# Side-chain changes in a minibinder against a glutathione S-transferase domain

The target is the N-terminal domain of a glutathione S-transferase from Gammaproteobacteria.

Target sequence: MADLNALSLYHKEHCPFCHKVRAVMTELKLDIPLVDMNANAEEWQRLQSEGGKGMVPCLRIDQGGETQWMYESDDIIEYLRDNFA

Starting binder sequence: DFLVDDIAKLIAKRLFSQEKFKKLSPRIKRRFARFIRKLVRKYAKKIKDREELYEKVFQIAKDMIEDFINREGNEDSFDEFMEAYEEFLDNQ

The predicted pose of the binder on its target:
Amino acid sequence: MADLNALSLYHKEHCPFCHKVRAVMTELKLDIPLVDMNANAEEWQRLQSEGGKGMVPCLRIDQGGETQWMYESDDIIEYLRDNFA
Amino acid sequence: DFLVDDIAKLIAKRLFSQEKFKKLSPRIKRRFARFIRKLVRKYAKKIKDREELYEKVFQIAKDMIEDFINREGNEDSFDEFMEAYEEFLDNQ
Repeated sequence: MADLNALSLYHKEHCPFCHKVRAVMTELKLDIPLVDMNANAEEWQRLQSEGGKGMVPCLRIDQGGETQWMYESDDIIEYLRDNFA
Repeated sequence: DFLVDDIAKLIAKRLFSQEKFKKLSPRIKRRFARFIRKLVRKYAKKIKDREELYEKVFQIAKDMIEDFINREGNEDSFDEFMEAYEEFLDNQ
């Protein structure tokens, strides 16, 4: 079961692919925390090491003591629409 | 505008001298340089301090080019990538 409180979006302000995800979050009225890679070097490093790619947007999903790193804006959007629309 | 051109040239020169960026093809570099000029022109309307303008656009351009490289961008994917950034800029 998807849990909104398990989510955070790793993003950059001026990335069009991140903008697409943020626009869907606004449309669906989802209050998902944003983690700005330019303001948070430690989390940028975590994305690269634990997620495996230094790419944004990436949806972090913390559930059951495990972290899932979902890349690709279209996949993230599909996930959000499927679980919270 | 001479200020826009000077800042854009400086940004492009410094970005493309970096080891991870200098291997980009001349065609891709020219397209990125043209987009940097668009960025400088856009932000110059709101940021009047020259150093602040330079730093803002440099970071945006750096992030864009890194995004292209991190997505394993190549000549085949470049036009679509650049179109996404151009559309984003035009709608902001």

All structures and outcomes described here are computed predictions, not measurements.

## Asn70→Ala

Binder Asn70, in helix 3, hydrogen-bonds to the backbone of target Gly54. The Asn70→Ala mutant is predicted to bind more avidly than the starting design. Ala70 gives up the hydrogen bond and rests against target Met55, which suggests that a small nonpolar group suits this loop better than an amide. The mutant becomes the incumbent, the best design so far and the one on which changes are made.

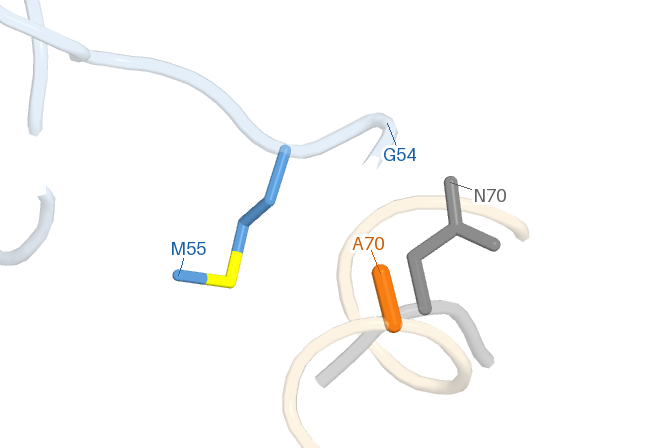
Asn70→Ala beside target Gly54 and Met55, with the old side chain in gray, the new one in orange and target residues in blue. Throughout, dashed lines are the polar contacts of just the one model drawn; some don't hold up in repeat predictions, and the text doesn't count them.

## Asp63→Asn

Binder Asp63, in helix 3, lies against target Lys12, forms a salt bridge with it and hydrogen-bonds to target Asn38. Per the model, Asp63→Asn probably impairs recognition of the target. Asn63 still touches both partners, but its neutral amide cannot form the salt bridge. Since the two side chains are nearly the same shape, the lost charge is the likely cause. Asp63 stays.

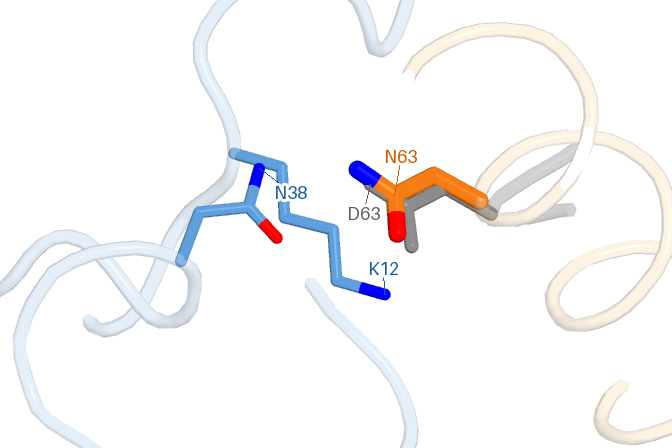
Asp63→Asn with target Lys12 and Asn38.

## Gln18→Met

Gln18 lies in a binder loop and makes no lasting contact with the target. The predicted effect of Gln18→Met is to reduce binding relative to the incumbent. Met18 does not engage the target either, although a salt bridge appears between binder Glu66 and target Lys12. The contacts do not explain the loss, and the change is dropped.

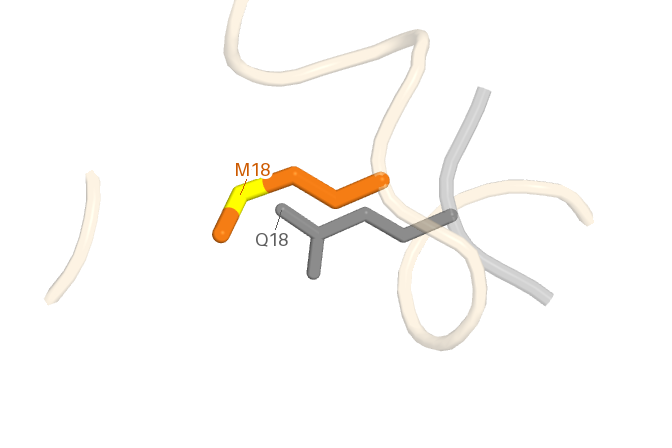
Gln18→Met, with no target residue near enough to show.

## Tyr43→Phe

In the incumbent, Tyr43 of helix 2 only grazes target His14. The binder with Tyr43→Phe is expected to bind less avidly than the incumbent. Phe43 has no persistent target contact, while binder Glu66 again pairs with target Lys12. The hydroxyl may offer His14 a weak polar interaction, as it hydrogen-bonds there in the starting design. Tyr43 is retained.

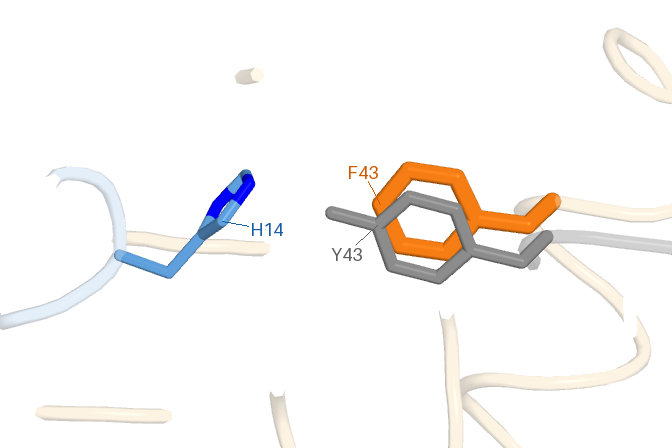
Tyr43→Phe with target His14.

## Phe81→Tyr

Binder Phe81, in helix 4, sets its ring against target Phe17. The complex bearing Phe81→Tyr is predicted to be far looser than that of the incumbent. The mutant cannot be placed reliably on the target, so its contacts are unknown. One possibility is that the added hydroxyl is crowded or poorly solvated in this nonpolar contact. The incumbent stands.

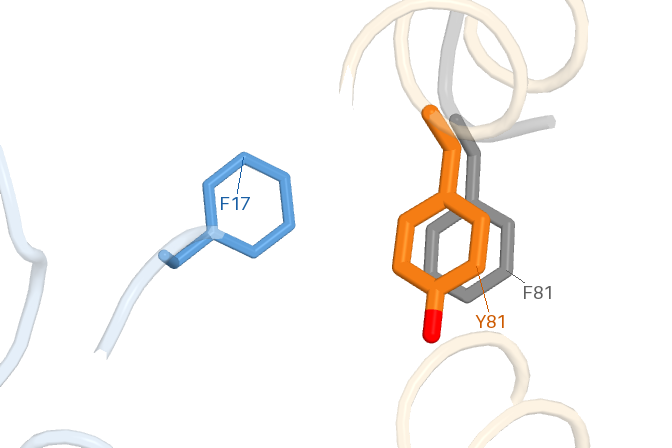
Phe81→Tyr with target Phe17.

## Phe32→Met

Binder Phe32, in helix 2, has no regular partner on the target. The Phe32→Met mutant is predicted to bind much less avidly than the incumbent. Met32 also stays out of the interface, while binder Glu66 pairs with target Lys12 and binder Tyr85 reaches target Cys15. These gains do not account for the result; the ring may instead support the binder's own fold. Phe32 is kept.

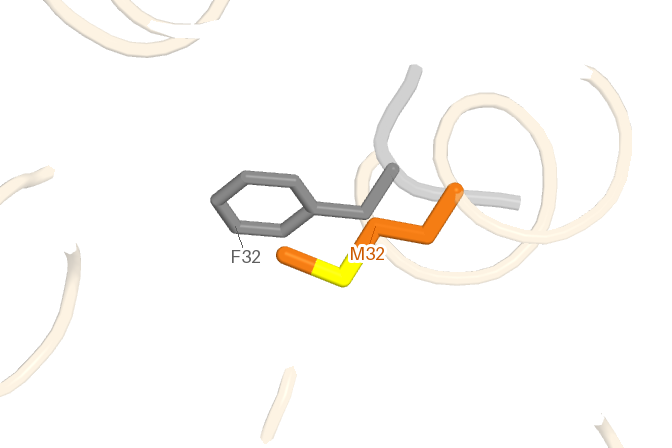
Phe32→Met, with no target residue close enough to draw.

## Asn91→Thr

Binder Asn91, at the end of helix 4, makes no sustained target contact. Per the model, Asn91→Thr probably leaves recognition intact. Thr91 finds no partner either, consistent with an exchange of small polar residues outside the interface. With no advantage, the change is not carried forward.

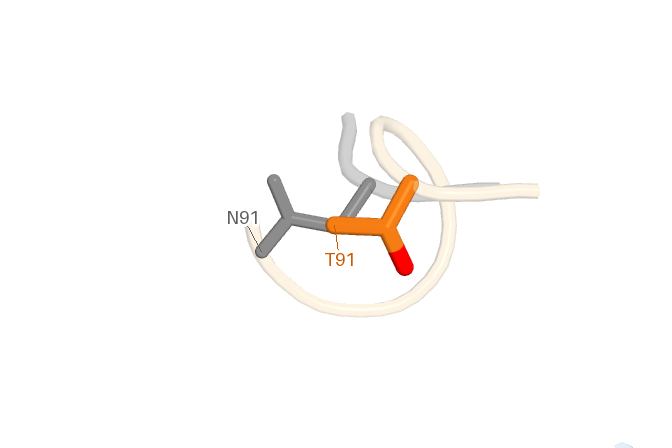
Asn91→Thr, with no target residue within drawing range.

## Arg71→Val

Binder Arg71, in helix 3, lies against target Phe17 and Met55 and hydrogen-bonds to the backbone of target Val56. The computed effect of Arg71→Val is to reduce binding greatly relative to the incumbent. No dependable bound arrangement emerges. Valine is probably too short to cover the same surface, and its side chain cannot donate a hydrogen bond. Arg71 remains.

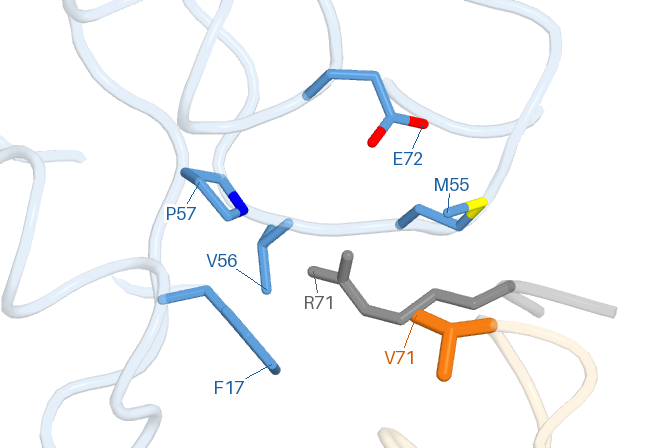
Arg71→Val with target Phe17, Met55, Val56, Pro57 and Glu72.

## Asp67→Phe

Binder Asp67, in helix 3, lightly brushes target Cys15, Phe17 and Val56. The binder with Asp67→Phe is expected to bind far less avidly than the incumbent. Its position on the target is uncertain. Although the neighbors are largely nonpolar, the space between them may be too small for a phenyl ring, since light contact need not mean spare room. The change is discarded.

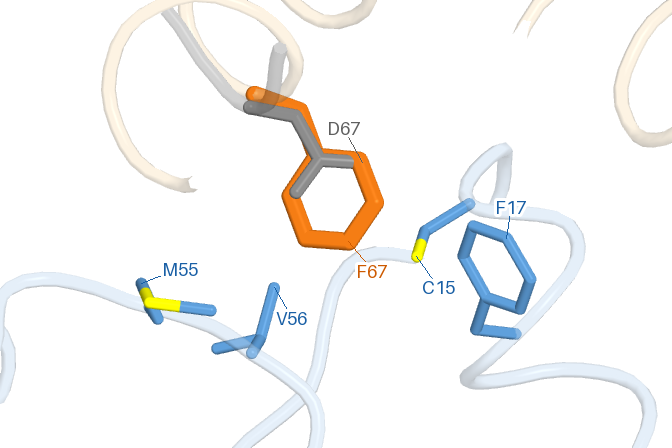
Asp67→Phe with target Cys15, Phe17, Met55 and Val56.

## Arg71→Gln

Glutamine now replaces binder Arg71, the partner of target Phe17, Met55 and Val56. The resulting complex is predicted to be much looser than that of the incumbent. As with valine, no trustworthy contacts can be assigned. Glutamine can donate hydrogen bonds, so the two mutants together suggest a need for arginine's reach, its charged guanidinium group, or both. The incumbent is unchanged.

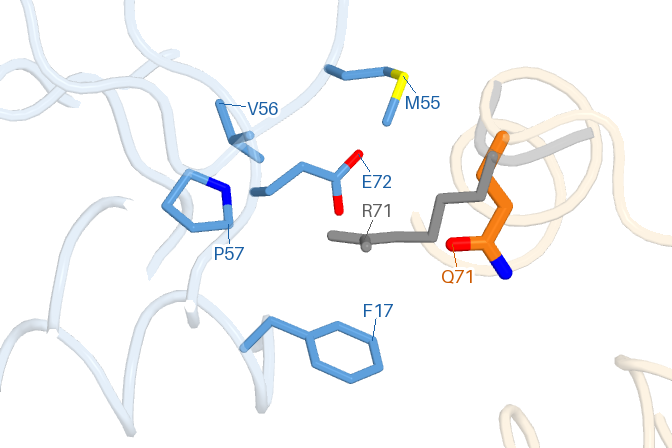
Arg71→Gln with target Phe17, Met55, Val56, Pro57 and Glu72.

## Tyr85→Phe

Binder Tyr85, in helix 4, rests on target Pro16. Per the model, Tyr85→Phe probably impairs recognition severely. The bound geometry is too uncertain to interpret. Only the hydroxyl is removed, which implicates that group, but the incumbent shows no hydrogen bond from it to the target, and its role remains unexplained. Tyr85 stays.

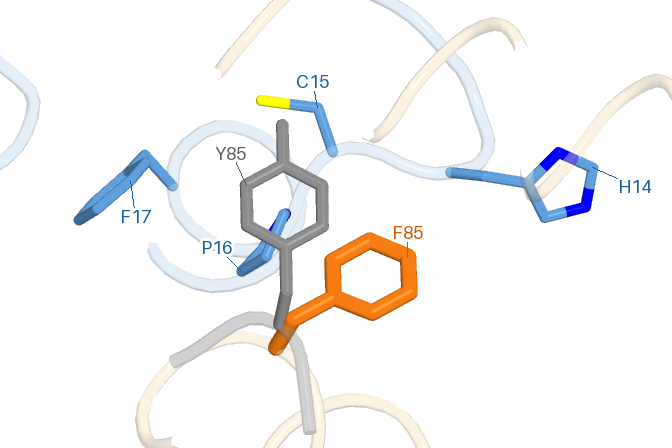
Tyr85→Phe with target His14, Cys15, Pro16 and Phe17.

## Tyr85→Leu

The same binder tyrosine, which covers target Pro16, is changed to leucine. The Tyr85→Leu mutant is predicted to bind far less avidly than the incumbent. It too lacks a reliable placement. Leucine removes both the hydroxyl and the flat ring, a good partner for proline. Taken with phenylalanine, it suggests that hydrophobicity alone is insufficient here. The change is dropped.

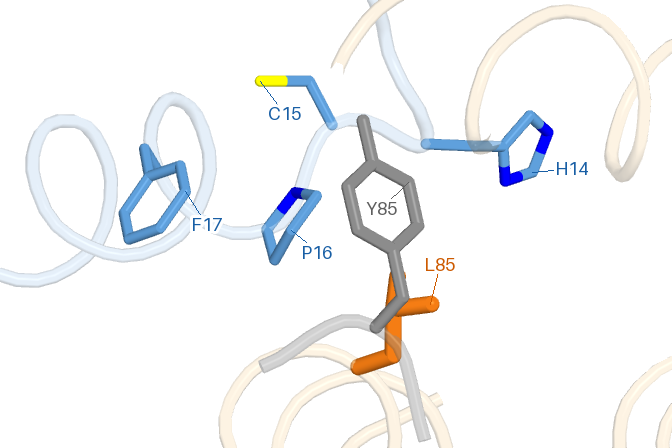
Tyr85→Leu with target His14, Cys15, Pro16 and Phe17.

## Ile60→Tyr

Binder Ile60, in helix 3, sits against His14 in a target loop. Per the model, Ile60→Tyr probably enhances recognition of the target. Tyr60 contacts the same histidine, so the gain may come from a better fit: an aromatic ring offers the imidazole a broader, flatter surface than a branched aliphatic chain does. This mutant, carrying both Ala70 and Tyr60, becomes the incumbent.

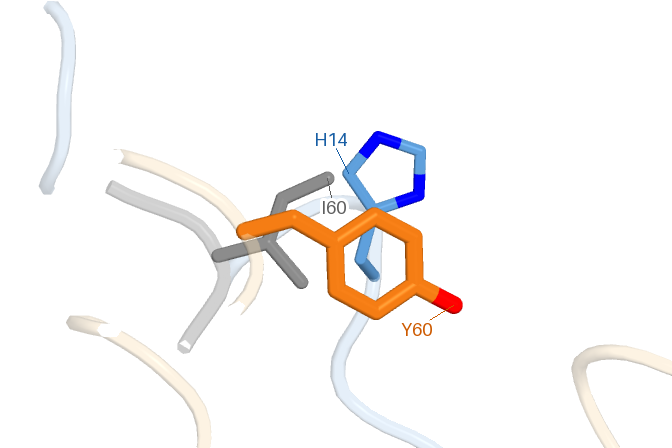
Ile60→Tyr with target His14.

## Asp63→Asn alongside Tyr60

In the new incumbent, Asp63 still forms its salt bridge to target Lys12 and its hydrogen bond to target Asn38. The predicted effect of Asp63→Asn is once more to reduce binding. Asn63 lies against Lys12 and now hydrogen-bonds to both partners, but a neutral hydrogen bond apparently does not replace the ion pair. Asp63 is retained.

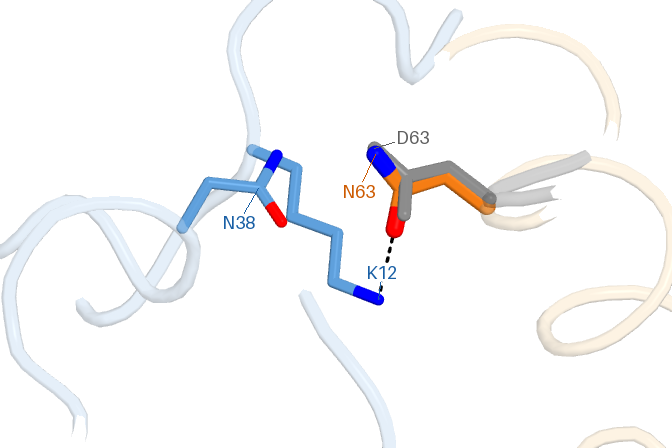
Asp63→Asn beside target Lys12 and Asn38.

## Tyr85→Trp

Binder Tyr85 now touches target Cys15 as well as Pro16. The binder with Tyr85→Trp is expected to bind much less avidly than the incumbent. Trp85 keeps both contacts and adds target His14; binder Lys56 also settles against His14, and binder Glu66 pairs with target Lys12. However, binder Phe81 loses target Phe17, and binder Ala84 loses target Pro16. The larger indole may displace helix 4. All three replacements lack the phenolic hydroxyl, so a specific need for tyrosine is plausible, and Tyr85 is kept.

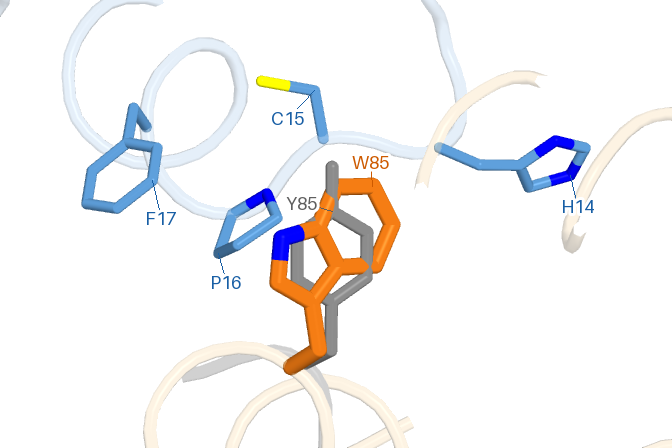
Tyr85→Trp with target His14, Cys15, Pro16 and Phe17.

## Phe81→Tyr alongside Tyr60

Binder Phe81, still against target Phe17, is changed to tyrosine in the present incumbent. The mutant complex is predicted to be far looser. Tyr81 maintains contact with Phe17, but binder Lys56 loses its hydrogen bond to target His14. Accommodating the hydroxyl may carry a desolvation cost or shift the binder, which would fit the outcome in both backgrounds. Phe81 remains.

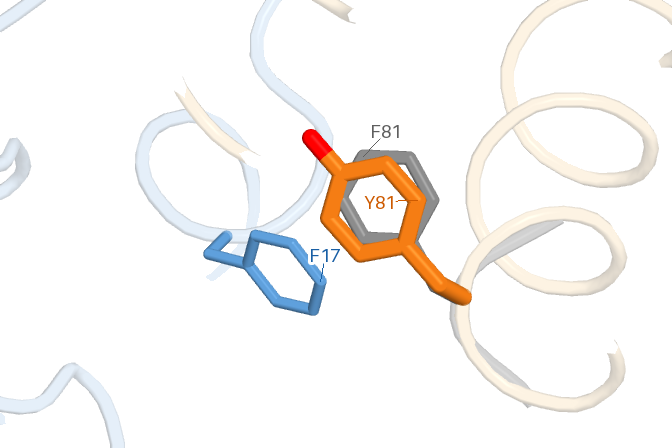
Phe81→Tyr beside target Phe17.

## Leu39→Ile

Binder Leu39, in helix 2, has no lasting contact with the target. The Leu39→Ile mutant is predicted to bind about as well as the incumbent. Ile39 likewise stays clear of the target. Elsewhere, binder Tyr43 gains a hydrogen bond to target His14 as binder Lys56 loses one, and binder Gln59 touches and hydrogen-bonds to target Asn38. These polar contacts may offset one another or simply contribute little. The change is not adopted.

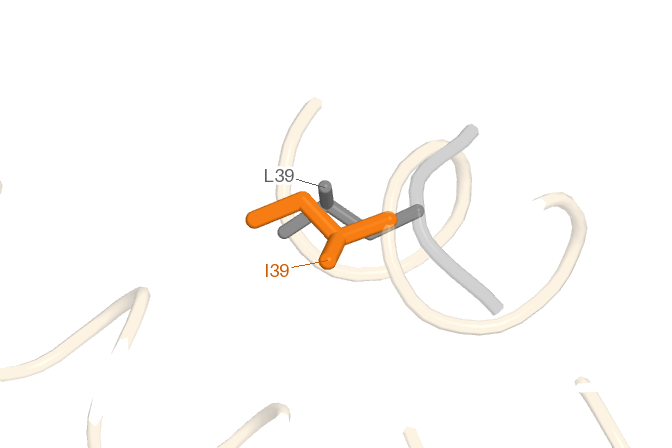
Leu39→Ile, with no target residue near enough to appear.

## Phe81→Val

Valine replaces binder Phe81, the aromatic partner of target Phe17. Per the model, Phe81→Val probably impairs recognition of the target. Val81 still touches Phe17, while binder Gln59 hydrogen-bonds to target Asn38 and binder Glu66 pairs with target Lys12. The smaller side chain presumably buries less surface. The predicted loss is milder than with tyrosine, suggesting that this site tolerates less bulk more readily than an added hydroxyl. The incumbent stands.

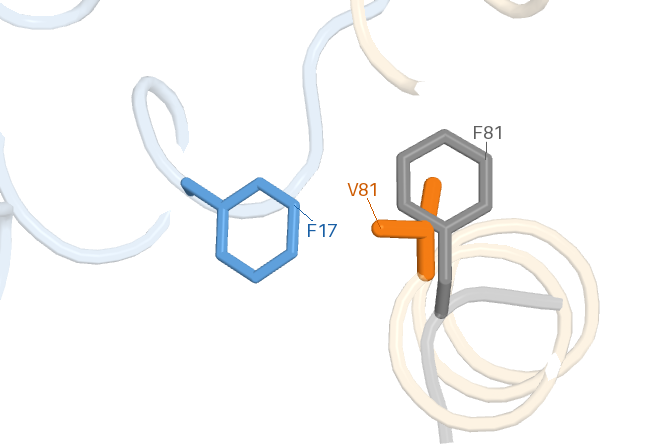
Phe81→Val with target Phe17.

## The design with Asn70→Ala and Ile60→Tyr

The best design overall carries Asn70→Ala and Ile60→Tyr, both in helix 3. It is predicted to bind far better than the starting design, and its interface is modelled with confidence.

Final binder sequence: DFLVDDIAKLIAKRLFSQEKFKKLSPRIKRRFARFIRKLVRKYAKKIKDREELYEKVFQYAKDMIEDFIAREGNEDSFDEFMEAYEEFLDNQ

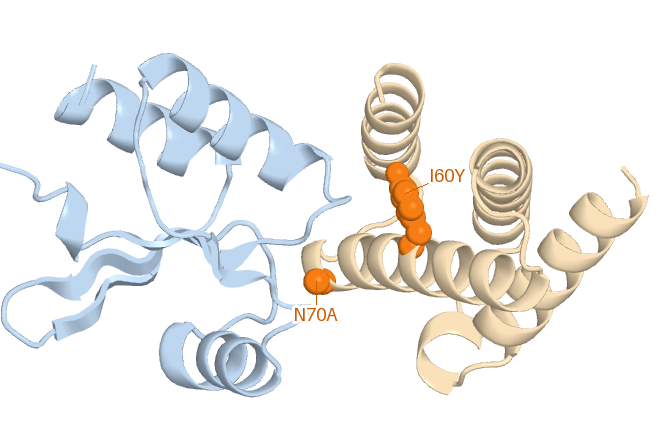
The whole final complex, with the target in pale blue, the binder in pale orange and the changed side chains, Tyr60 and Ala70, as orange spheres.

## What the target wants from a binder

The predictions favor an interface carried by binder helices 3 and 4. Along helix 3, they favor tyrosine at position 60 against target His14, a carboxylate at 63 for target Lys12 and Asn38, and a small nonpolar residue at 70 beside target Met55. At 71 they favor arginine, which spans target Phe17 and Met55 and reaches the Val56 backbone. Binder Lys56 hydrogen-bonds to His14, though one mutant loses that bond at no net predicted cost.

Along helix 4, the predictions favor phenylalanine at 81 against target Phe17 and tyrosine at 85 against target Cys15 and Pro16. Binder Ala84 touches target Pro16 and Phe17, and binder Phe88 covers target His14, Pro16 and His19, but no mutant tests either position.

The changes to avoid are a neutral amide at 63, a bulky ring at 67, a shorter neutral residue at 71, a hydroxyl or a smaller side chain at 81, and even close relatives of tyrosine at 85. The predictions also favor keeping binder Gln18, Phe32 and Tyr43, despite their having little or no target contact. Extra contacts alone are a poor guide: the salt bridge from binder Glu66 to target Lys12 appears only in mutants predicted to bind more weakly, whereas both favorable changes appear to improve the local fit where the binder already meets the target.